Biochemist: The target is LD-carboxypeptidase from Clostridium, perhaps just one domain of it; enzymes of this family trim cell-wall peptides. The binder is a nanobody, numbered here straight along its chain.
Target sequence: MELLKHGDSVGIVACSNGLDKKSNIIMKELEETLSILGFQTIFSNNLYRTKSIFNGSNKEKAEILMDFFNNPDIKAIFDVSGGDLANGILDYLDFEIIKKNPKLFFGYSDLTVILNAIYAKTGMKTCLYQIRNIVDENKDIQINNFKNTFINMKTNKEYNEITTVENKNLS
Starting nanobody: EVQLQASGGGLVQAGGSLRLSCAASRSSEEIEIMGWYRQAPGKQRELVASISLDGSAAYPDSVKGRFAISRDNAENTVYLQMNSLKPEDTAVYYCNTYTSRNRIFWGQGTQVTVSS

Here is the predicted structure of the unmutated complex.
Amino acid sequence: MELLKHGDSVGIVACSNGLDKKSNIIMKELEETLSILGFQTIFSNNLYRTKSIFNGSNKEKAEILMDFFNNPDIKAIFDVSGGDLANGILDYLDFEIIKKNPKLFFGYSDLTVILNAIYAKTGMKTCLYQIRNIVDENKDIQINNFKNTFINMKTNKEYNEITTVENKNLS
Amino acid sequence: EVQLQASGGGLVQAGGSLRLSCAASRSSEEIEIMGWYRQAPGKQRELVASISLDGSAAYPDSVKGRFAISRDNAENTVYLQMNSLKPEDTAVYYCNTYTSRNRIFWGQGTQVTVSS
Repeated sequence: MELLKHGDSVGIVACSNGLDKKSNIIMKELEETLSILGFQTIFSNNLYRTKSIFNGSNKEKAEILMDFFNNPDIKAIFDVSGGDLANGILDYLDFEIIKKNPKLFFGYSDLTVILNAIYAKTGMKTCLYQIRNIVDENKDIQINNFKNTFINMKTNKEYNEITTVENKNLS
Repeated sequence: EVQLQASGGGLVQAGGSLRLSCAASRSSEEIEIMGWYRQAPGKQRELVASISLDGSAAYPDSVKGRFAISRDNAENTVYLQMNSLKPEDTAVYYCNTYTSRNRIFWGQGTQVTVSS
């Protein structure tokens, strides 16, 4: 699985609860911050809740995630949601699509159920990480951690090569 | 701190060309990524081009094939060659830097106006 490179496109999804519409301001800041780091952002069309905490059906959310895995231009997928709904999409995931299209997949909290299911069924390693951290409190530290872990930059390549996320957790 | 000085904006007819430049002050921080952004009235600031230290460049579809970013690492200067300009390219253009200490610095902007 390759590290991110300058110019790569990254996908943003919400597989658990839909985001509050006020989070649009945060998503714009996230998009700009990712662009400054060298990445282009592709947002799913169902990030925001439309009724209660929901941002579409479980089947619809799974289909969007599968479309992102099938898109060869998307080099990493970041889930930005949290809450209670993530387990509902499991029955609609096509793990053969994921197995054939391995890429960096990030989620946090409630997304753990999806991260674990992907690892168990495909062997693809996943990352417990909330990308919104790079636009939140202590963002300088969070950007540095993200850069050193997941970005293939020339200045970091010779001294900070990262082989797997599992190896970073063994210290 | 990095200070940025941009130049090269102005008024140009549709189909024309402009070249923007932006010089970054000397700093103890290495400048890893330099970029150009633009903001038209009433719109969100958007990426136009960015370039890493090794010369790798990124462009949104709206300018790909028409604009070219380059950098002179010895002079800490980034350039934007803008060709085949359209009225919708009219905006204030900002350069920025991202440094080895994870800091982001912005220039003051330069107006580009493309007349039909």
What does the site look like?

Structural biologist: It is mostly two helical stretches of the target, K28 to L37 and D140 to K147, flanked by loop residues H6, G7, G38 and M153 to T155. Greasy I36, L37 and I143 lie among charged and polar neighbors. In the starting model, the binder's E32 forms a salt bridge with the target's K147, and the binder's R45 forms one with the target's E32. All of these structures, and every effect we discuss, are a structural model's predictions: likely, but not verified.

Biochemist: Round 1 changes two CDR3 residues, Y98->V and N102->G. Y98 lies against I36, L37, I143 and K147, while N102 hydrogen-bonds to N144 and K147. What happens?

Structural biologist: The pair ranks higher and becomes the working design. That is surprising from contacts alone: V98 keeps only I36, and G102 merely grazes its old neighbors. Perhaps a small nonpolar side chain suits I36 better than tyrosine does, but the two edits can't be separated.

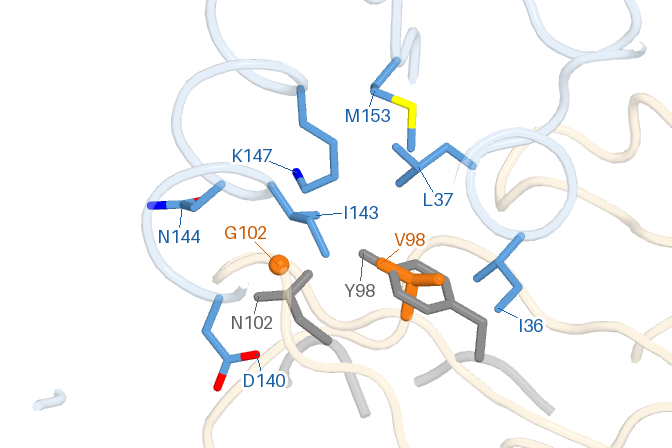
Y98->V and N102->G, with old side chains gray, new ones orange, and the target's I36, L37, D140, I143, N144, K147 and M153 blue. Throughout, dashed lines are the polar contacts of just the one model drawn; the description keeps to bonds found in a majority of the models.

Biochemist: Round 2 pairs L53->I in CDR2, where leucine rests on T155, with R101->K in CDR3, near D140 and N144.

Structural biologist: Predicted affinity is higher, so both edits are carried forward. I53 now only grazes M153, and K101 stays as lightly placed as the arginine, with the same positive charge. The binder's S50 regains a backbone hydrogen bond to H6, which may help, though the contacts give no firm reason.

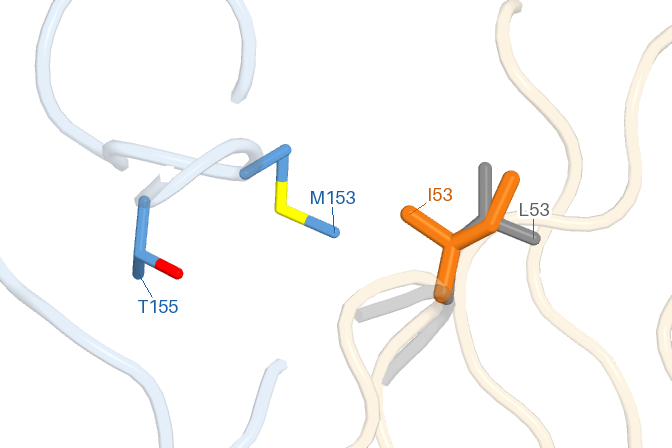
L53->I beside the target's M153 and T155.

Biochemist: Round 3 stays in CDR3: S100->I and G102->V. S100 holds K147 through its backbone, and G102 has no side chain to offer.

Structural biologist: The predicted effect is strongly negative, and the working design stands. I100 keeps the backbone bond, and V102 gains packing against I143, N144 and K147. More contact doesn't mean a better rank here. One possible reason is that both edits put nonpolar bulk near the charged K147.

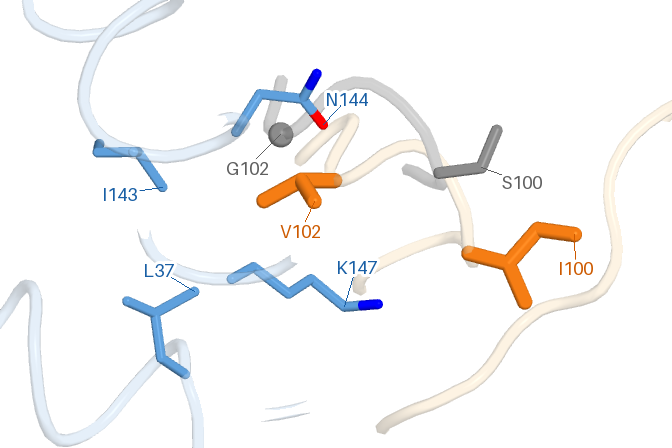
S100->I and G102->V beside the target's L37, I143, N144 and K147.

Biochemist: Round 4 puts in two tyrosines: I51->Y in CDR2, close to H6, and I104->Y in CDR3, where isoleucine sits on I36.

Structural biologist: This is predicted to be very damaging, so neither tyrosine is kept. The model can't place this variant reliably, so its new contacts can't be read. My inference is that at least one of these spots has little room for a large aromatic ring.

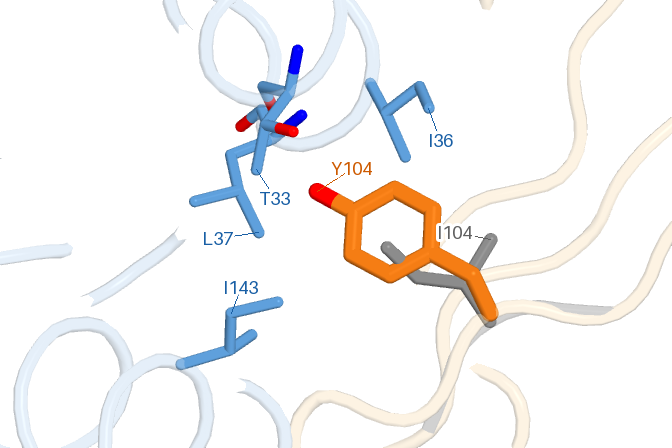
I104->Y, with the variant laid onto the earlier design's pose, near the target's T33, I36, L37 and I143.

Biochemist: Round 5 tries T99->S, next to K147, together with G102->H.

Structural biologist: It ranks much lower, and the working design is unchanged. H102 packs against I143 and N144 and hydrogen-bonds to N144, but S100 loses its backbone bond to K147 and the binder's E32 leaves M153. Those losses may outweigh the gain. S99 touches K147 as lightly as threonine did.

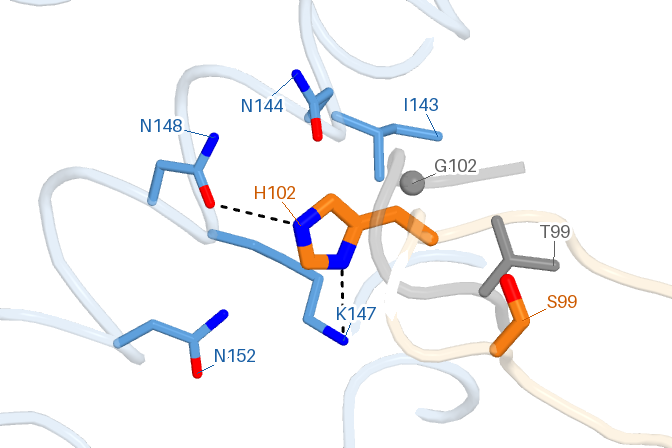
T99->S and G102->H near the target's I143, N144, K147, N148 and N152.

Biochemist: Round 6 enlarges one residue and trims another: A57->I in CDR2, at the edge of H6, and I104->V in CDR3, on I36.

Structural biologist: Predicted affinity is far lower, so the working design keeps A57 and I104. The contacts hardly explain it: V104 still rests on I36, I57 still only brushes H6, and S56 even settles against H6. Valine is smaller than isoleucine and may fill the space by I36 less well, but A57->I could equally be at fault.

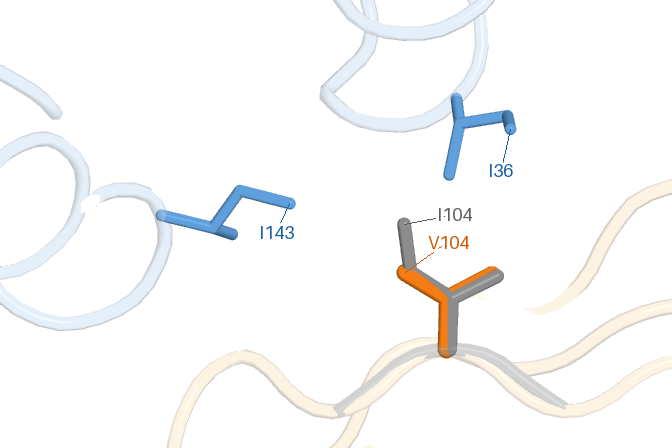
I104->V beside the target's I36 and I143.

Biochemist: Round 7 is all CDR2: I51->T and D54->R. D54's side chain bonds to the backbone of T155.

Structural biologist: The prediction is severely harmful, and both edits are dropped. Again the variant's position isn't trustworthy, so only the lost contacts can be discussed. Arginine replaces a negative charge with a positive one close to the target's K154, so repulsion is a fair suspicion. The threonine's share is unknown.

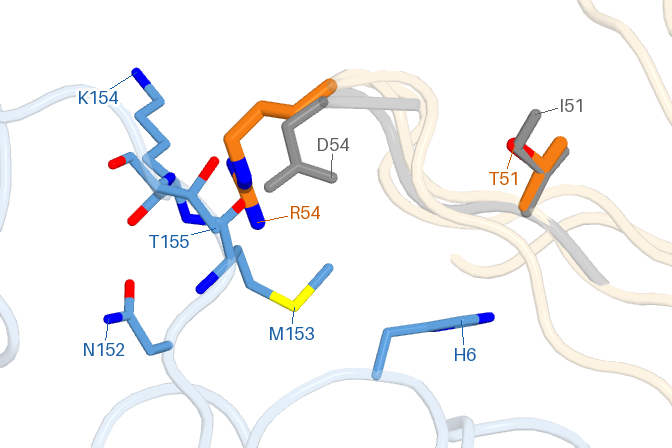
I51->T and D54->R, with the variant laid onto the earlier design's pose, near the target's H6, N152, M153, K154 and T155.

Biochemist: Round 8 returns to CDR3 by K147, with T99->F and S100->E. Shouldn't a glutamate like that lysine?

Structural biologist: On charge alone, yes, yet the pair ranks lower and isn't adopted. E100 keeps the backbone bond to K147, but no side-chain salt bridge appears. F99 adds a large ring and still barely reaches K147. The contacts don't settle which edit hurts.

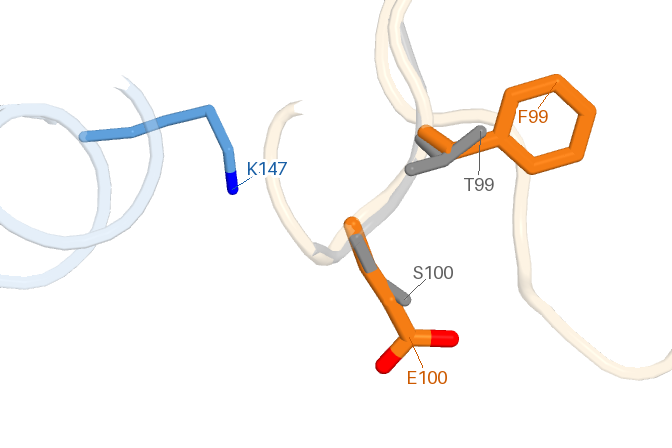
T99->F and S100->E beside the target's K147.

Biochemist: Round 9 combines D54->W, by K154 and T155, with G102->T.

Structural biologist: It is predicted to be harmful, so D54 and G102 remain. Both newcomers make contacts: W54 packs on K154 and T155 and bonds to the backbone of M153, while T102 bonds to N144 and K147. Still, tryptophan gives up the negative charge near K154, which may cost more than its packing returns.

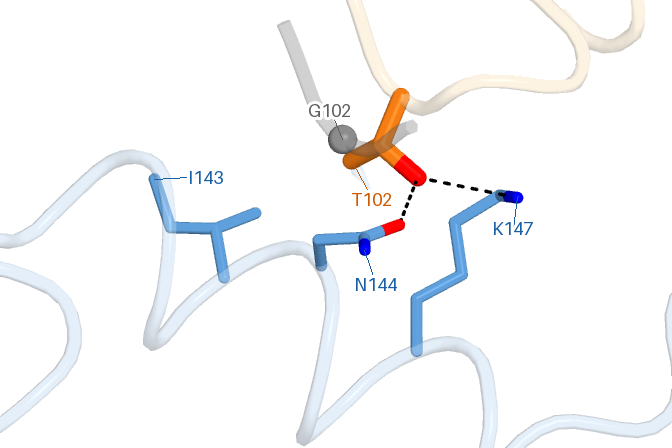
G102->T beside the target's I143, N144 and K147.

Biochemist: Round 10 pares S56 to glycine in CDR2, at H6, and swaps K101->R by D140 and N144.

Structural biologist: The predicted effect is negative, and the working design carries on unaltered. Neither residue's own light contacts change, and the binder's E30 even gains a salt bridge with K154. R101 preserves the charge, whereas G56 removes a small polar side chain. The contacts don't explain the drop.

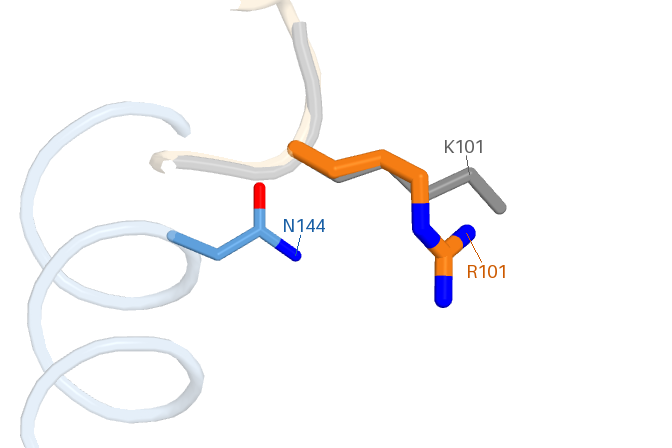
K101->R near the target's N144.

Biochemist: Round 11 pairs A57->T, at the edge of H6, with V98->L, the CDR3 residue on I36.

Structural biologist: This is predicted to be advantageous, and T57 and L98 join the working design. L98 shifts its packing from I36 to L37, S56 now rests on H6, and W106 covers the target's E32. A longer nonpolar side chain facing L37 is a plausible benefit, though T57 may contribute too.

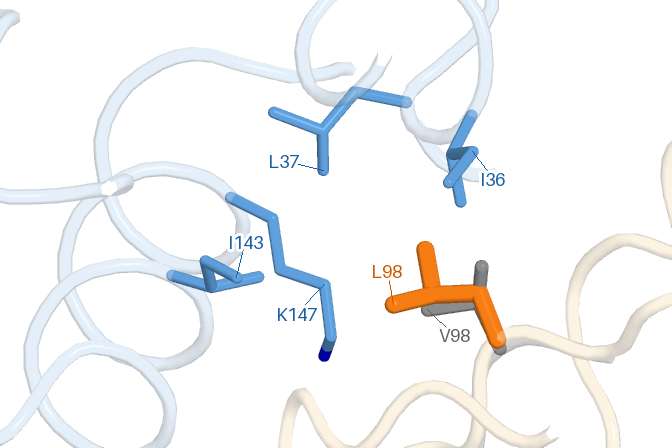
V98->L near the target's I36, L37, I143 and K147.

Biochemist: Round 12 puts a ring in CDR2, S50->F, where serine bonds to H6, and again tries K101->R.

Structural biologist: It ranks far lower, so S50 and K101 stay. F50 packs on G7, S35, G38 and F39, but the bond to H6 is gone, I33 leaves M153, and R103 leaves D140. Swapping a small polar residue for a bulky ring may disturb its surroundings, though R101 shares the blame.

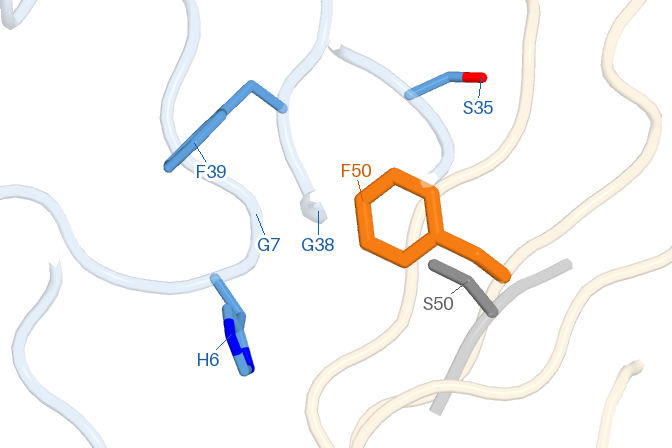
S50->F near the target's H6, G7, S35, G38 and F39.

Biochemist: Round 13 has S56->Y, on H6, and I104->L, on I36.

Structural biologist: Predicted affinity is lower, and the working design holds. Both new side chains keep their partners, and D54 gains a bond to the backbone of K154. However, L98 loses L37 and R103 loses D140. Leucine is as greasy as isoleucine but differently shaped, which may matter here.

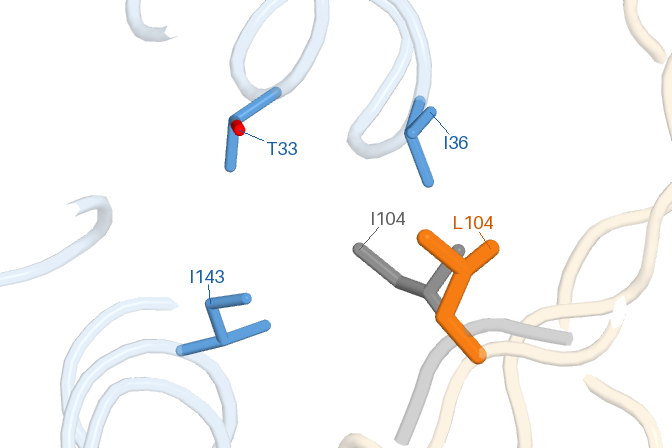
I104->L near the target's T33, I36 and I143.

Biochemist: Round 14 makes I51->L in CDR2 and R103->Y in CDR3, where arginine lies against D140.

Structural biologist: It is predicted to be highly damaging, so neither is taken up. Y103 still packs on D140 but no longer brings a positive charge to that acid, a likely part of the loss. L51 grazes H6 just as isoleucine does.

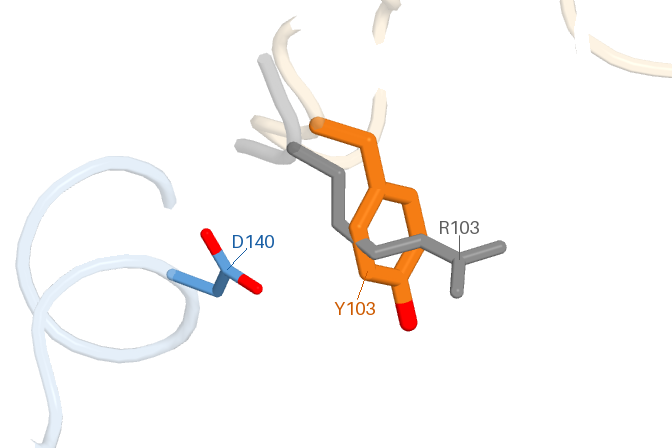
R103->Y beside the target's D140.

Biochemist: Round 15 shrinks I51 to alanine and puts histidine at G102 once more.

Structural biologist: The pair ranks much lower, leaving the working design as it was. H102 bonds to N144 and K147, yet S100 drops its backbone bond to K147, Y37 leaves I36, and R103 leaves D140. The new bonds may not repay that, and alanine's smaller nonpolar surface could add to the cost.

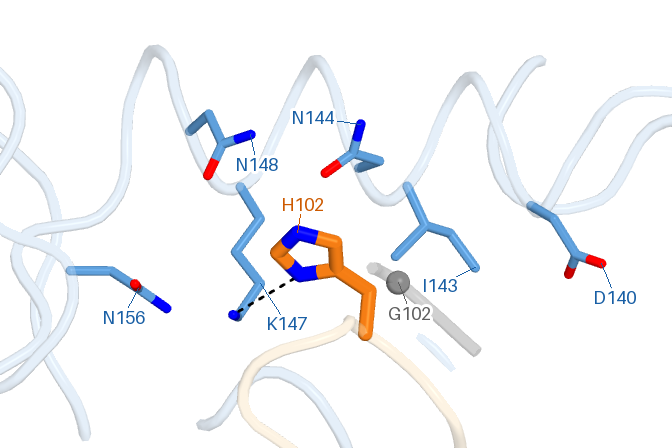
G102->H near the target's D140, I143, N144, K147, N148 and N156.

Biochemist: Round 16 takes I53->L, on T155, and L98->Y, on L37. Both restore starting residues.

Structural biologist: The prediction is strongly unfavorable, and both are rejected. Y98 recovers its broad contact with I36, L37, I143 and K147, but L53 has no lasting contact, the binder's E32 leaves M153, and R103 leaves D140. Tyrosine's wide reach may come at its neighbors' expense.

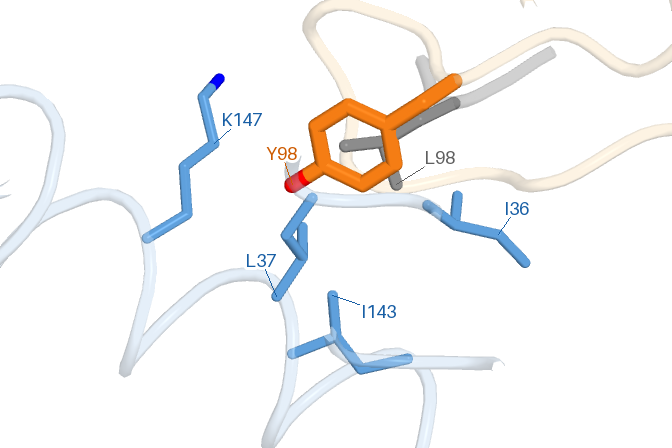
L98->Y near the target's I36, L37, I143 and K147.

Biochemist: So which design ends up on top?

Structural biologist: The one from round 11, predicted to be far better than the start. It carries I53, T57, L98, K101 and G102.
Best design: EVQLQASGGGLVQAGGSLRLSCAASRSSEEIEIMGWYRQAPGKQRELVASISIDGSTAYPDSVKGRFAISRDNAENTVYLQMNSLKPEDTAVYYCNTLTSKGRIFWGQGTQVTVSS

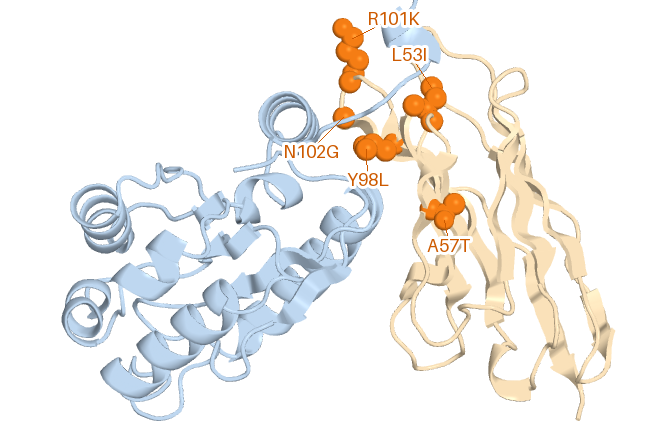
The whole complex, with the target pale blue, the binder pale orange, and side chains that differ from the start shown as orange spheres.

Biochemist: What does this target want from a binder?

Structural biologist: The predictions favor a compact, nonpolar CDR3 contact on the I36 and L37 patch: leucine at 98, with tyrosine ranking lower in both comparisons, and isoleucine at 104, where valine, leucine and tyrosine all fall in pairs. Position 102 favors glycine; valine, threonine and histidine add contacts there, yet every pair containing them drops.

Charge should match the target's. Keep D54 near K154, and R103 against D140. The salt bridges from the binder's E32 to K147 and from R45 to the target's E32 persist in the best design, though no edit tests them. Lysine at 101 outranks arginine in each pairing, for no visible reason.

Near H6, the predictions favor small, polar S50 and S56, with isoleucine at 51. By the 153 to 155 loop, isoleucine at 53 does better than leucine. Leave T99 and S100 alone, since S100's backbone holds K147.

Avoid adding bulk just to gain contacts, and avoid positive charge near K154. Because every round changes two residues, these are leanings for single positions, not proofs.